Engineer: The target is RNA 2',3'-cyclic phosphodiesterase from Salinisphaera, and the binder is a nanobody.

Target sequence: MTAGDESKRQRLFFALWPPADVAERIAEIGRTLDGPGAVVPCDKLHVTLAFHGACDPAGRDALLARAEHVTIAPFDLVFDRLDGFDKPRLIWLGLSRPPAALFELAEFLRADTLDPRAFVPHITLQRRAGPISARPVAPIAWRAREFVLAESGARGVPGGYRILARWPLAGEA

Starting nanobody: QLQLVESGGGLVQAGGSMRLSCAASRNIASFAMGWHRQAPGKQRELVAKIFDTTPSYADSVKGRFTISRDNTKNTVYLQMNSLKVEDTAVYYCAAFDWELPTLYWGQGTQVTVSS

Folding the sequences together gives this model.
Amino acid sequence: MTAGDESKRQRLFFALWPPADVAERIAEIGRTLDGPGAVVPCDKLHVTLAFHGACDPAGRDALLARAEHVTIAPFDLVFDRLDGFDKPRLIWLGLSRPPAALFELAEFLRADTLDPRAFVPHITLQRRAGPISARPVAPIAWRAREFVLAESGARGVPGGYRILARWPLAGEA
Amino acid sequence: QLQLVESGGGLVQAGGSMRLSCAASRNIASFAMGWHRQAPGKQRELVAKIFDTTPSYADSVKGRFTISRDNTKNTVYLQMNSLKVEDTAVYYCAAFDWELPTLYWGQGTQVTVSS
Repeated sequence: MTAGDESKRQRLFFALWPPADVAERIAEIGRTLDGPGAVVPCDKLHVTLAFHGACDPAGRDALLARAEHVTIAPFDLVFDRLDGFDKPRLIWLGLSRPPAALFELAEFLRADTLDPRAFVPHITLQRRAGPISARPVAPIAWRAREFVLAESGARGVPGGYRILARWPLAGEA
Repeated sequence: QLQLVESGGGLVQAGGSMRLSCAASRNIASFAMGWHRQAPGKQRELVAKIFDTTPSYADSVKGRFTISRDNTKNTVYLQMNSLKVEDTAVYYCAAFDWELPTLYWGQGTQVTVSS
């Protein structure tokens, strides 16, 4: 199998997925923002930990194997600020005091990525968005108890996500 | 679209040196570039990466391998010195455009290190 075989490649990333009730509260923020942005639907809200991009089966298997070695315990997430990126133009929900465990988890899962960007934990609320000034919002919180490997743009799920595997955050508490 | 073509692989004796090249079909100044390898029966692993002028290396190759880029030639290099039999693998060039985002791969070039 060669790395150039497009038919066997999957666009893979690690993520935290909010519980359904929490996702609905987050989605309401995105729906109430003014401007031209395309609102991210409730079922697509997530925190990307590590984007790995196009992976052949060998690359996917390497990601699965790495995930088995995570030893990080569950941690609390408190999303309490709105901000944006200019490129790509996004409005997102972020954390004023992100927990150290979140960065440790992301750093471990990003180890073999070519992505040069600093990890900025966020939940995208709108794409192709207008500008926004950073500001606080009423906090929305949950306890991260698992992380997932997800596929973007899977066959039969265009524009959506498919969860391939889940791992508990079951390290020492 | 970006196409990547590796060259420079082949057979080399342990202790020897080899330079791999990766020719890109267009300007790569805005990409993060890297080399991965896959040895028989093993998982693919990142060997070296470079963004702008800053390189990074896997522990197994530090001090022996050097990644560099020449943006005027749209080419990325991997200089491999003090080669070991354990370095035997297919070596793949990769490019990451974080703005899209998109990851591109080359076809790979075989490196065989004989004792």

Where is the site?

Analyst: It takes in the target's D112 to R117 loop, strand residues R11 and F51 to A54, and nearby helix and loop residues. Numbering runs sequentially along each chain, without an antibody scheme. All structures and binding effects here are computed predictions, not experimental measurements. Each trial modifies the template, the best design so far, and is compared with it.

Engineer: What do W98M and E99Q do in CDR3?

Analyst: The variant ranks about level, so the template stays. Methionine lies against target P116 and R117 as tryptophan does, though without the backbone hydrogen bond to R117. Glutamine gives up the salt bridge to target K87, suggesting that this pairing is dispensable.

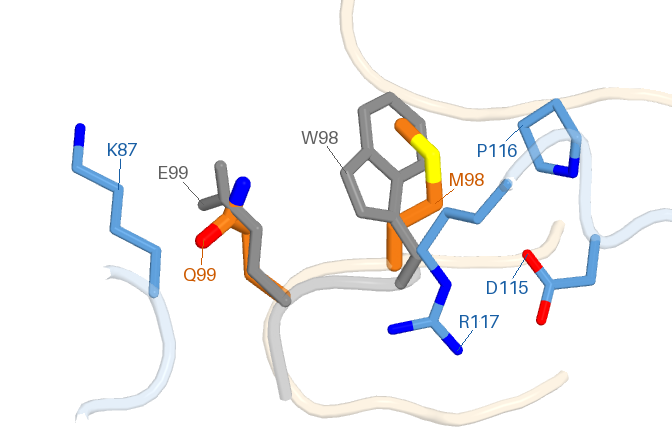
W98M and E99Q near target K87, P116 and R117, with old side chains gray, new ones orange and target residues blue. Only one of the repeated predictions is pictured each time, with dashes for its possible hydrogen bonds; only those that persist from model to model count as bonds in the text.

Engineer: And K49W in CDR2?

Analyst: It scores far below the template. Lysine hydrogen-bonds to the backbone of target T113 and rests against L114. With tryptophan the nanobody cannot be placed reliably, perhaps because a bulky ring fits poorly where a slender, flexible donor reaches.

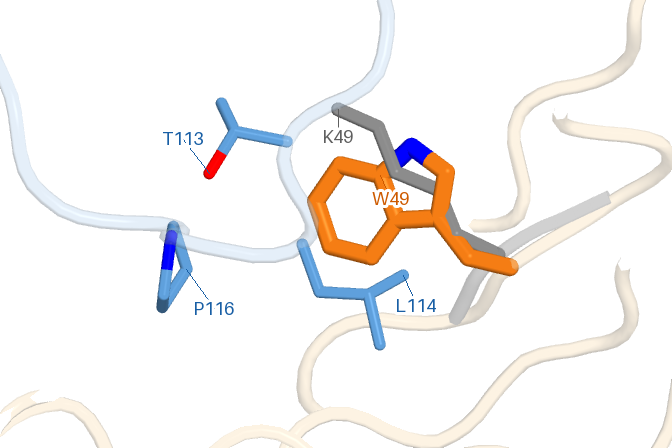
K49W laid onto the template's pose, beside target T113, L114 and P116.

Engineer: How about E99F with P101Q in CDR3?

Analyst: The pair comes out behind in the prediction. In the template, E99 pairs with target K87, while P101 meets target F51 and hydrogen-bonds through its backbone to target R11. The variant's placement is uncertain, and neither substitution can be blamed alone.

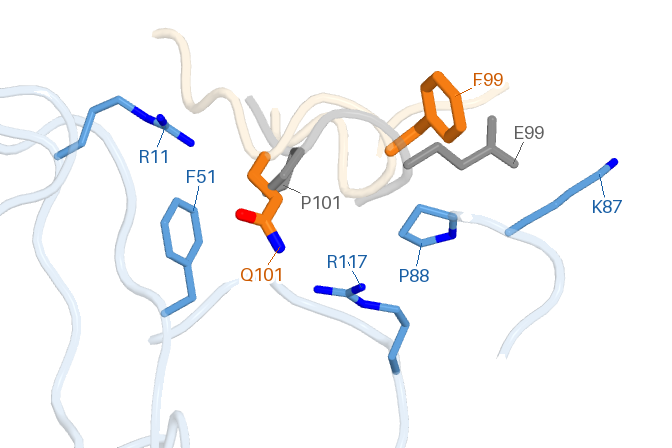
E99F and P101Q with target R11, F51 and K87.

Engineer: What about F96Y, also in CDR3?

Analyst: That is a predicted loss. Phenylalanine nestles among target F51, L114, D115 and P116, whereas tyrosine yields no dependable complex. Its added hydroxyl may lack room or a partner in this largely nonpolar patch.

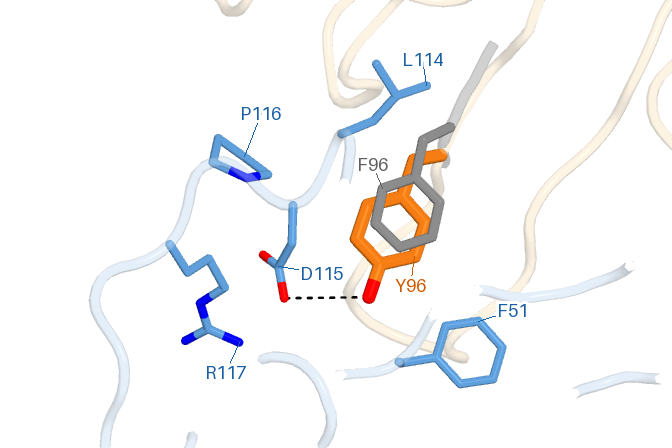
F96Y among target F51, L114, D115 and P116.

Engineer: How does A32N in CDR1 fare?

Analyst: It ranks much lower. Alanine's methyl group sits against target L114 and P116. The asparagine variant has no trustworthy placement, plausibly because a larger, polar group crowds those hydrophobic side chains.

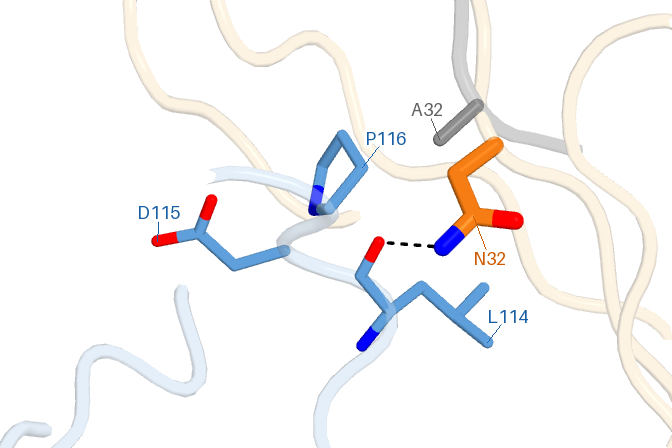
A32N beside target L114, D115 and P116.

Engineer: And F51I in the binder's CDR2, with L103H in CDR3?

Analyst: Together they are computed to be unfavorable. Isoleucine keeps the contact with target P116, and histidine settles against target H52 and L114, which leucine only grazes. Binder H36 trades its contact with target L114 for a hydrogen bond to the D112 backbone. These changes do not clearly explain the loss.

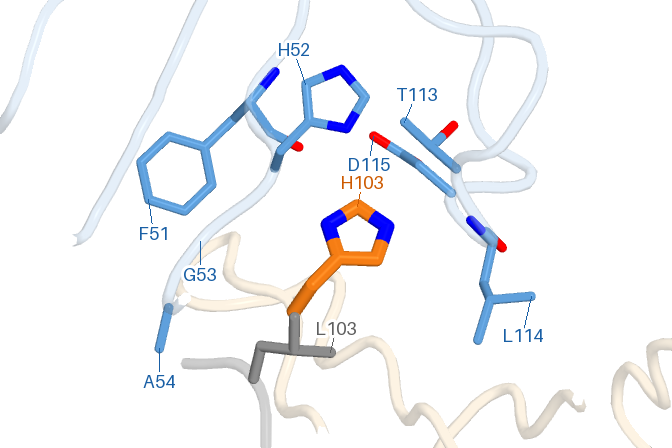
L103H near target H52, G53, A54 and L114.

Engineer: What does M33V do in CDR1?

Analyst: It comes out ahead in the prediction and joins the template. Both side chains merely brush target L114, so the contacts offer no explanation. Valine, which suits strands, might steady the nanobody next to its own A32.

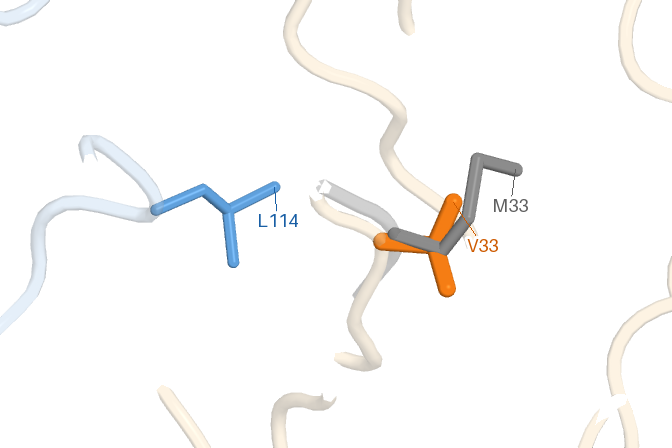
M33V with target L114.

Engineer: What follows from F96N with Y104N in CDR3?

Analyst: A large predicted loss, with no reliable complex. Binder Y104 has no lasting target contact, while F96 fills the patch around target F51 and L114. Replacing that ring with a small amide is the likelier cause, though this trial does not separate the two.

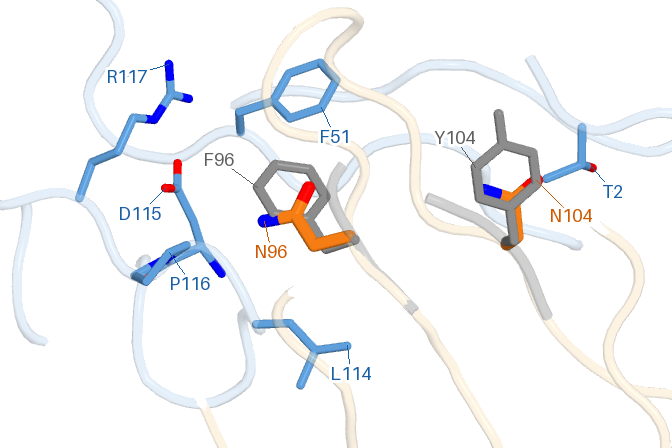
F96N and Y104N laid onto the template's pose, with target T2, F51, L114 and P116.

Engineer: And L103M in the same loop?

Analyst: It scores about even and is not carried forward. Leucine now rests on target G53, and methionine also reaches L114. That extra nonpolar contact brings no evident predicted benefit.

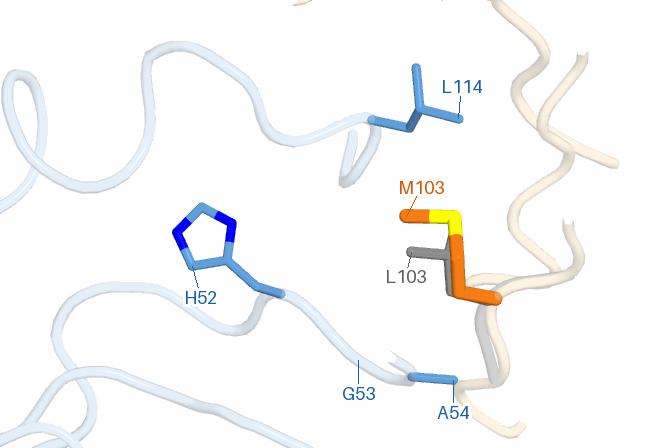
L103M beside target G53 and L114.

Engineer: How do E99R and T102D in CDR3 compare?

Analyst: They rank higher, and both enter the template. Arginine loses the salt bridge to target K87 and finds no stable partner, while aspartate, like threonine, only skims target R11. A negative charge near R11 may help at a distance, but neither substitution is tested alone.

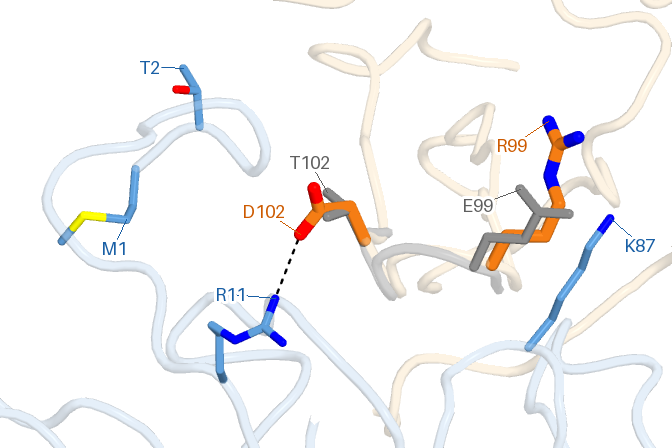
E99R and T102D with target M1, T2, R11 and K87.

Engineer: What about W98L with P101G, again in CDR3?

Analyst: That variant scores below the template. Leucine still meets target P116 and R117, but glycine loses proline's backbone hydrogen bond to target R11 and most of its contact with target F51. Binder F96 also slips off target P116, and binder W105 off target R9. A more flexible loop could account for this wider loosening, though the smaller leucine may contribute.

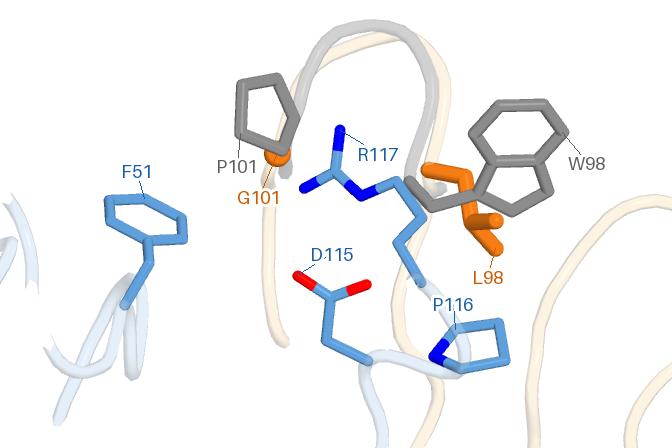
W98L and P101G near target F51, P116 and R117.

Engineer: And G34P in CDR1 with D102S in CDR3?

Analyst: They are computed to be strongly unfavorable. In the template, G34 lightly touches target L114 and D102 lightly touches target R11, while the variant's position is unresolved. Proline may distort the nanobody's backbone, and serine removes a possibly useful charge.

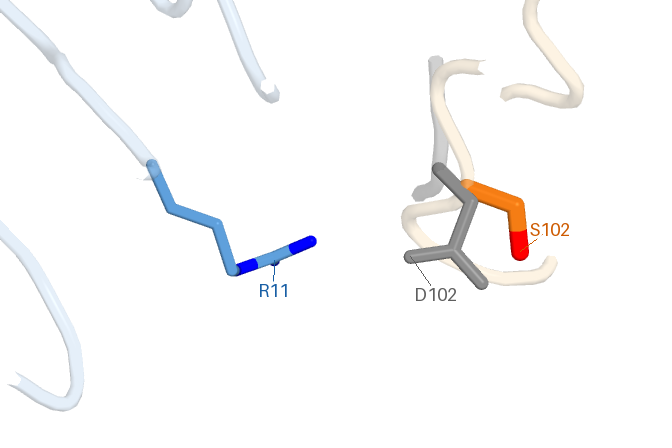
D102S laid onto the template's pose, beside target R11.

Engineer: What happens with G34N and F51P, in CDR1 and CDR2?

Analyst: The design comes out far behind in the prediction, with no convincing placement. Asparagine adds bulk where glycine just reaches target L114. Proline removes the ring that covers target P116 and may strain CDR2. Either could be responsible.

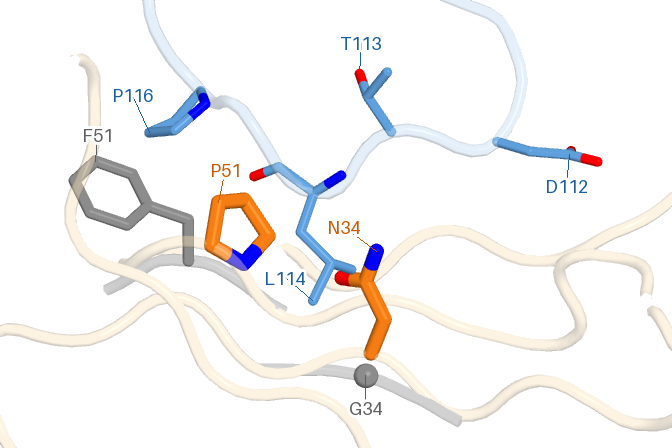
G34N and F51P laid onto the template's pose, near target L114 and P116.

Engineer: And G34K with F51G at those positions?

Analyst: This also ranks far lower, and its geometry is uncertain. Lysine may crowd target L114, while glycine leaves no side chain for target P116. Every replacement of binder G34 accompanies a large predicted loss, but always alongside another substitution, so a need for glycine remains an inference.

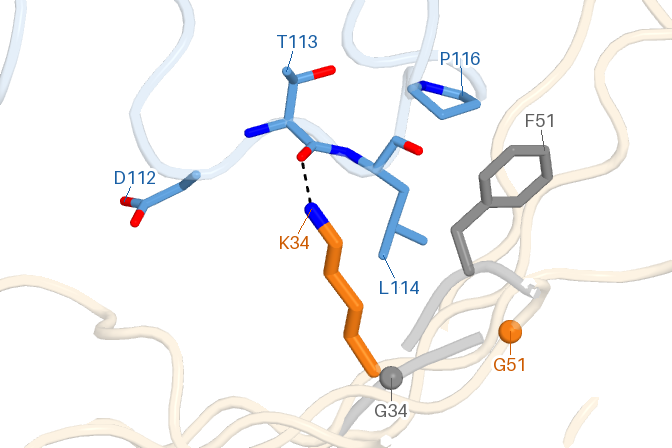
G34K and F51G with target D112, T113, L114 and P116.

Engineer: How about P101D with D102E in CDR3?

Analyst: That is a predicted gain, and both are kept. Aspartate preserves proline's backbone hydrogen bond to target R11 and its contact with target F51, and adds a salt bridge to target R117. The longer glutamate turns a glancing contact with R11 into a salt bridge. Binder W98 also regains its backbone hydrogen bond to R117. Matching both arginines with acids probably explains the result, though each substitution's share is unknown.

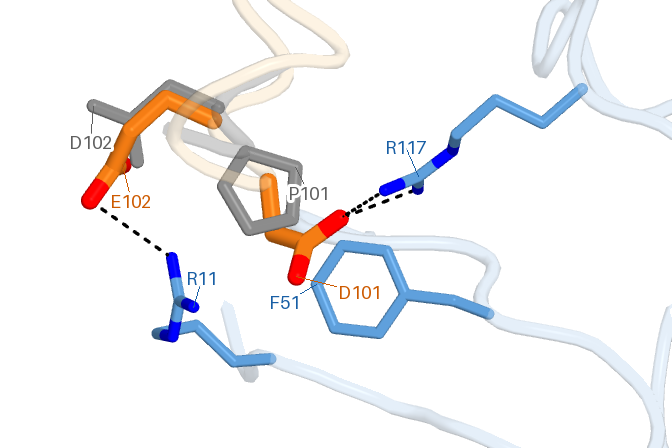
P101D and D102E with target R11, F51 and R117.

Engineer: Which design ranks highest overall?

Analyst: The one carrying M33V, E99R, P101D and T102E relative to the start. It scores far above the starting nanobody, and its interface is predicted with confidence.

Its sequence: QLQLVESGGGLVQAGGSMRLSCAASRNIASFAVGWHRQAPGKQRELVAKIFDTTPSYADSVKGRFTISRDNTKNTVYLQMNSLKVEDTAVYYCAAFDWRLDELYWGQGTQVTVSS

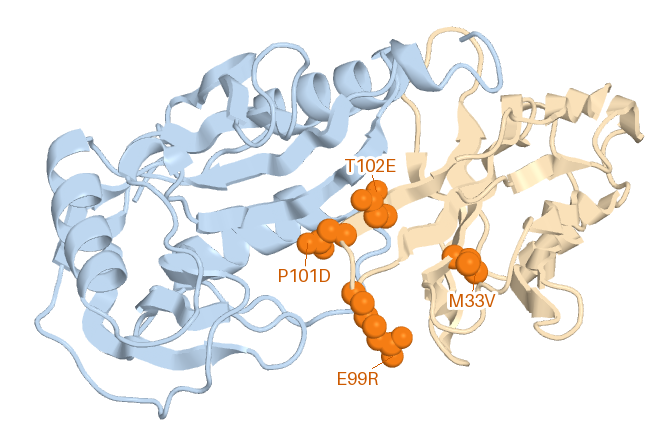
The whole final complex, with the target pale blue, the binder pale orange and side chains that differ from the start as orange spheres.

Engineer: So what does this target want from a binder?

Analyst: The predictions favor a close, mostly nonpolar fit around target L114 and P116. The binder supplies a small A32, aromatic F51, F96 and W98, and a slender K49 that reaches the target's T113 backbone. Methionine appears tolerated at binder positions 98 and 103.

Beside that patch, they favor acids at binder positions 101 and 102, facing target R117 and R11. Valine is preferred to methionine at 33, and the salt bridge from 99 to target K87 seems unnecessary. Binder framework residues H36, Q43, R44, L46 and W105 complete the modelled interface, with R44 pairing with target D56, although no trial varies them.

The predictions argue against a bulky ring at binder position 49, a larger polar group at 32 and added polarity at 96. On the less direct evidence of paired substitutions, they also disfavor replacing binder G34, removing the ring at 51, or putting glycine or glutamine at 101.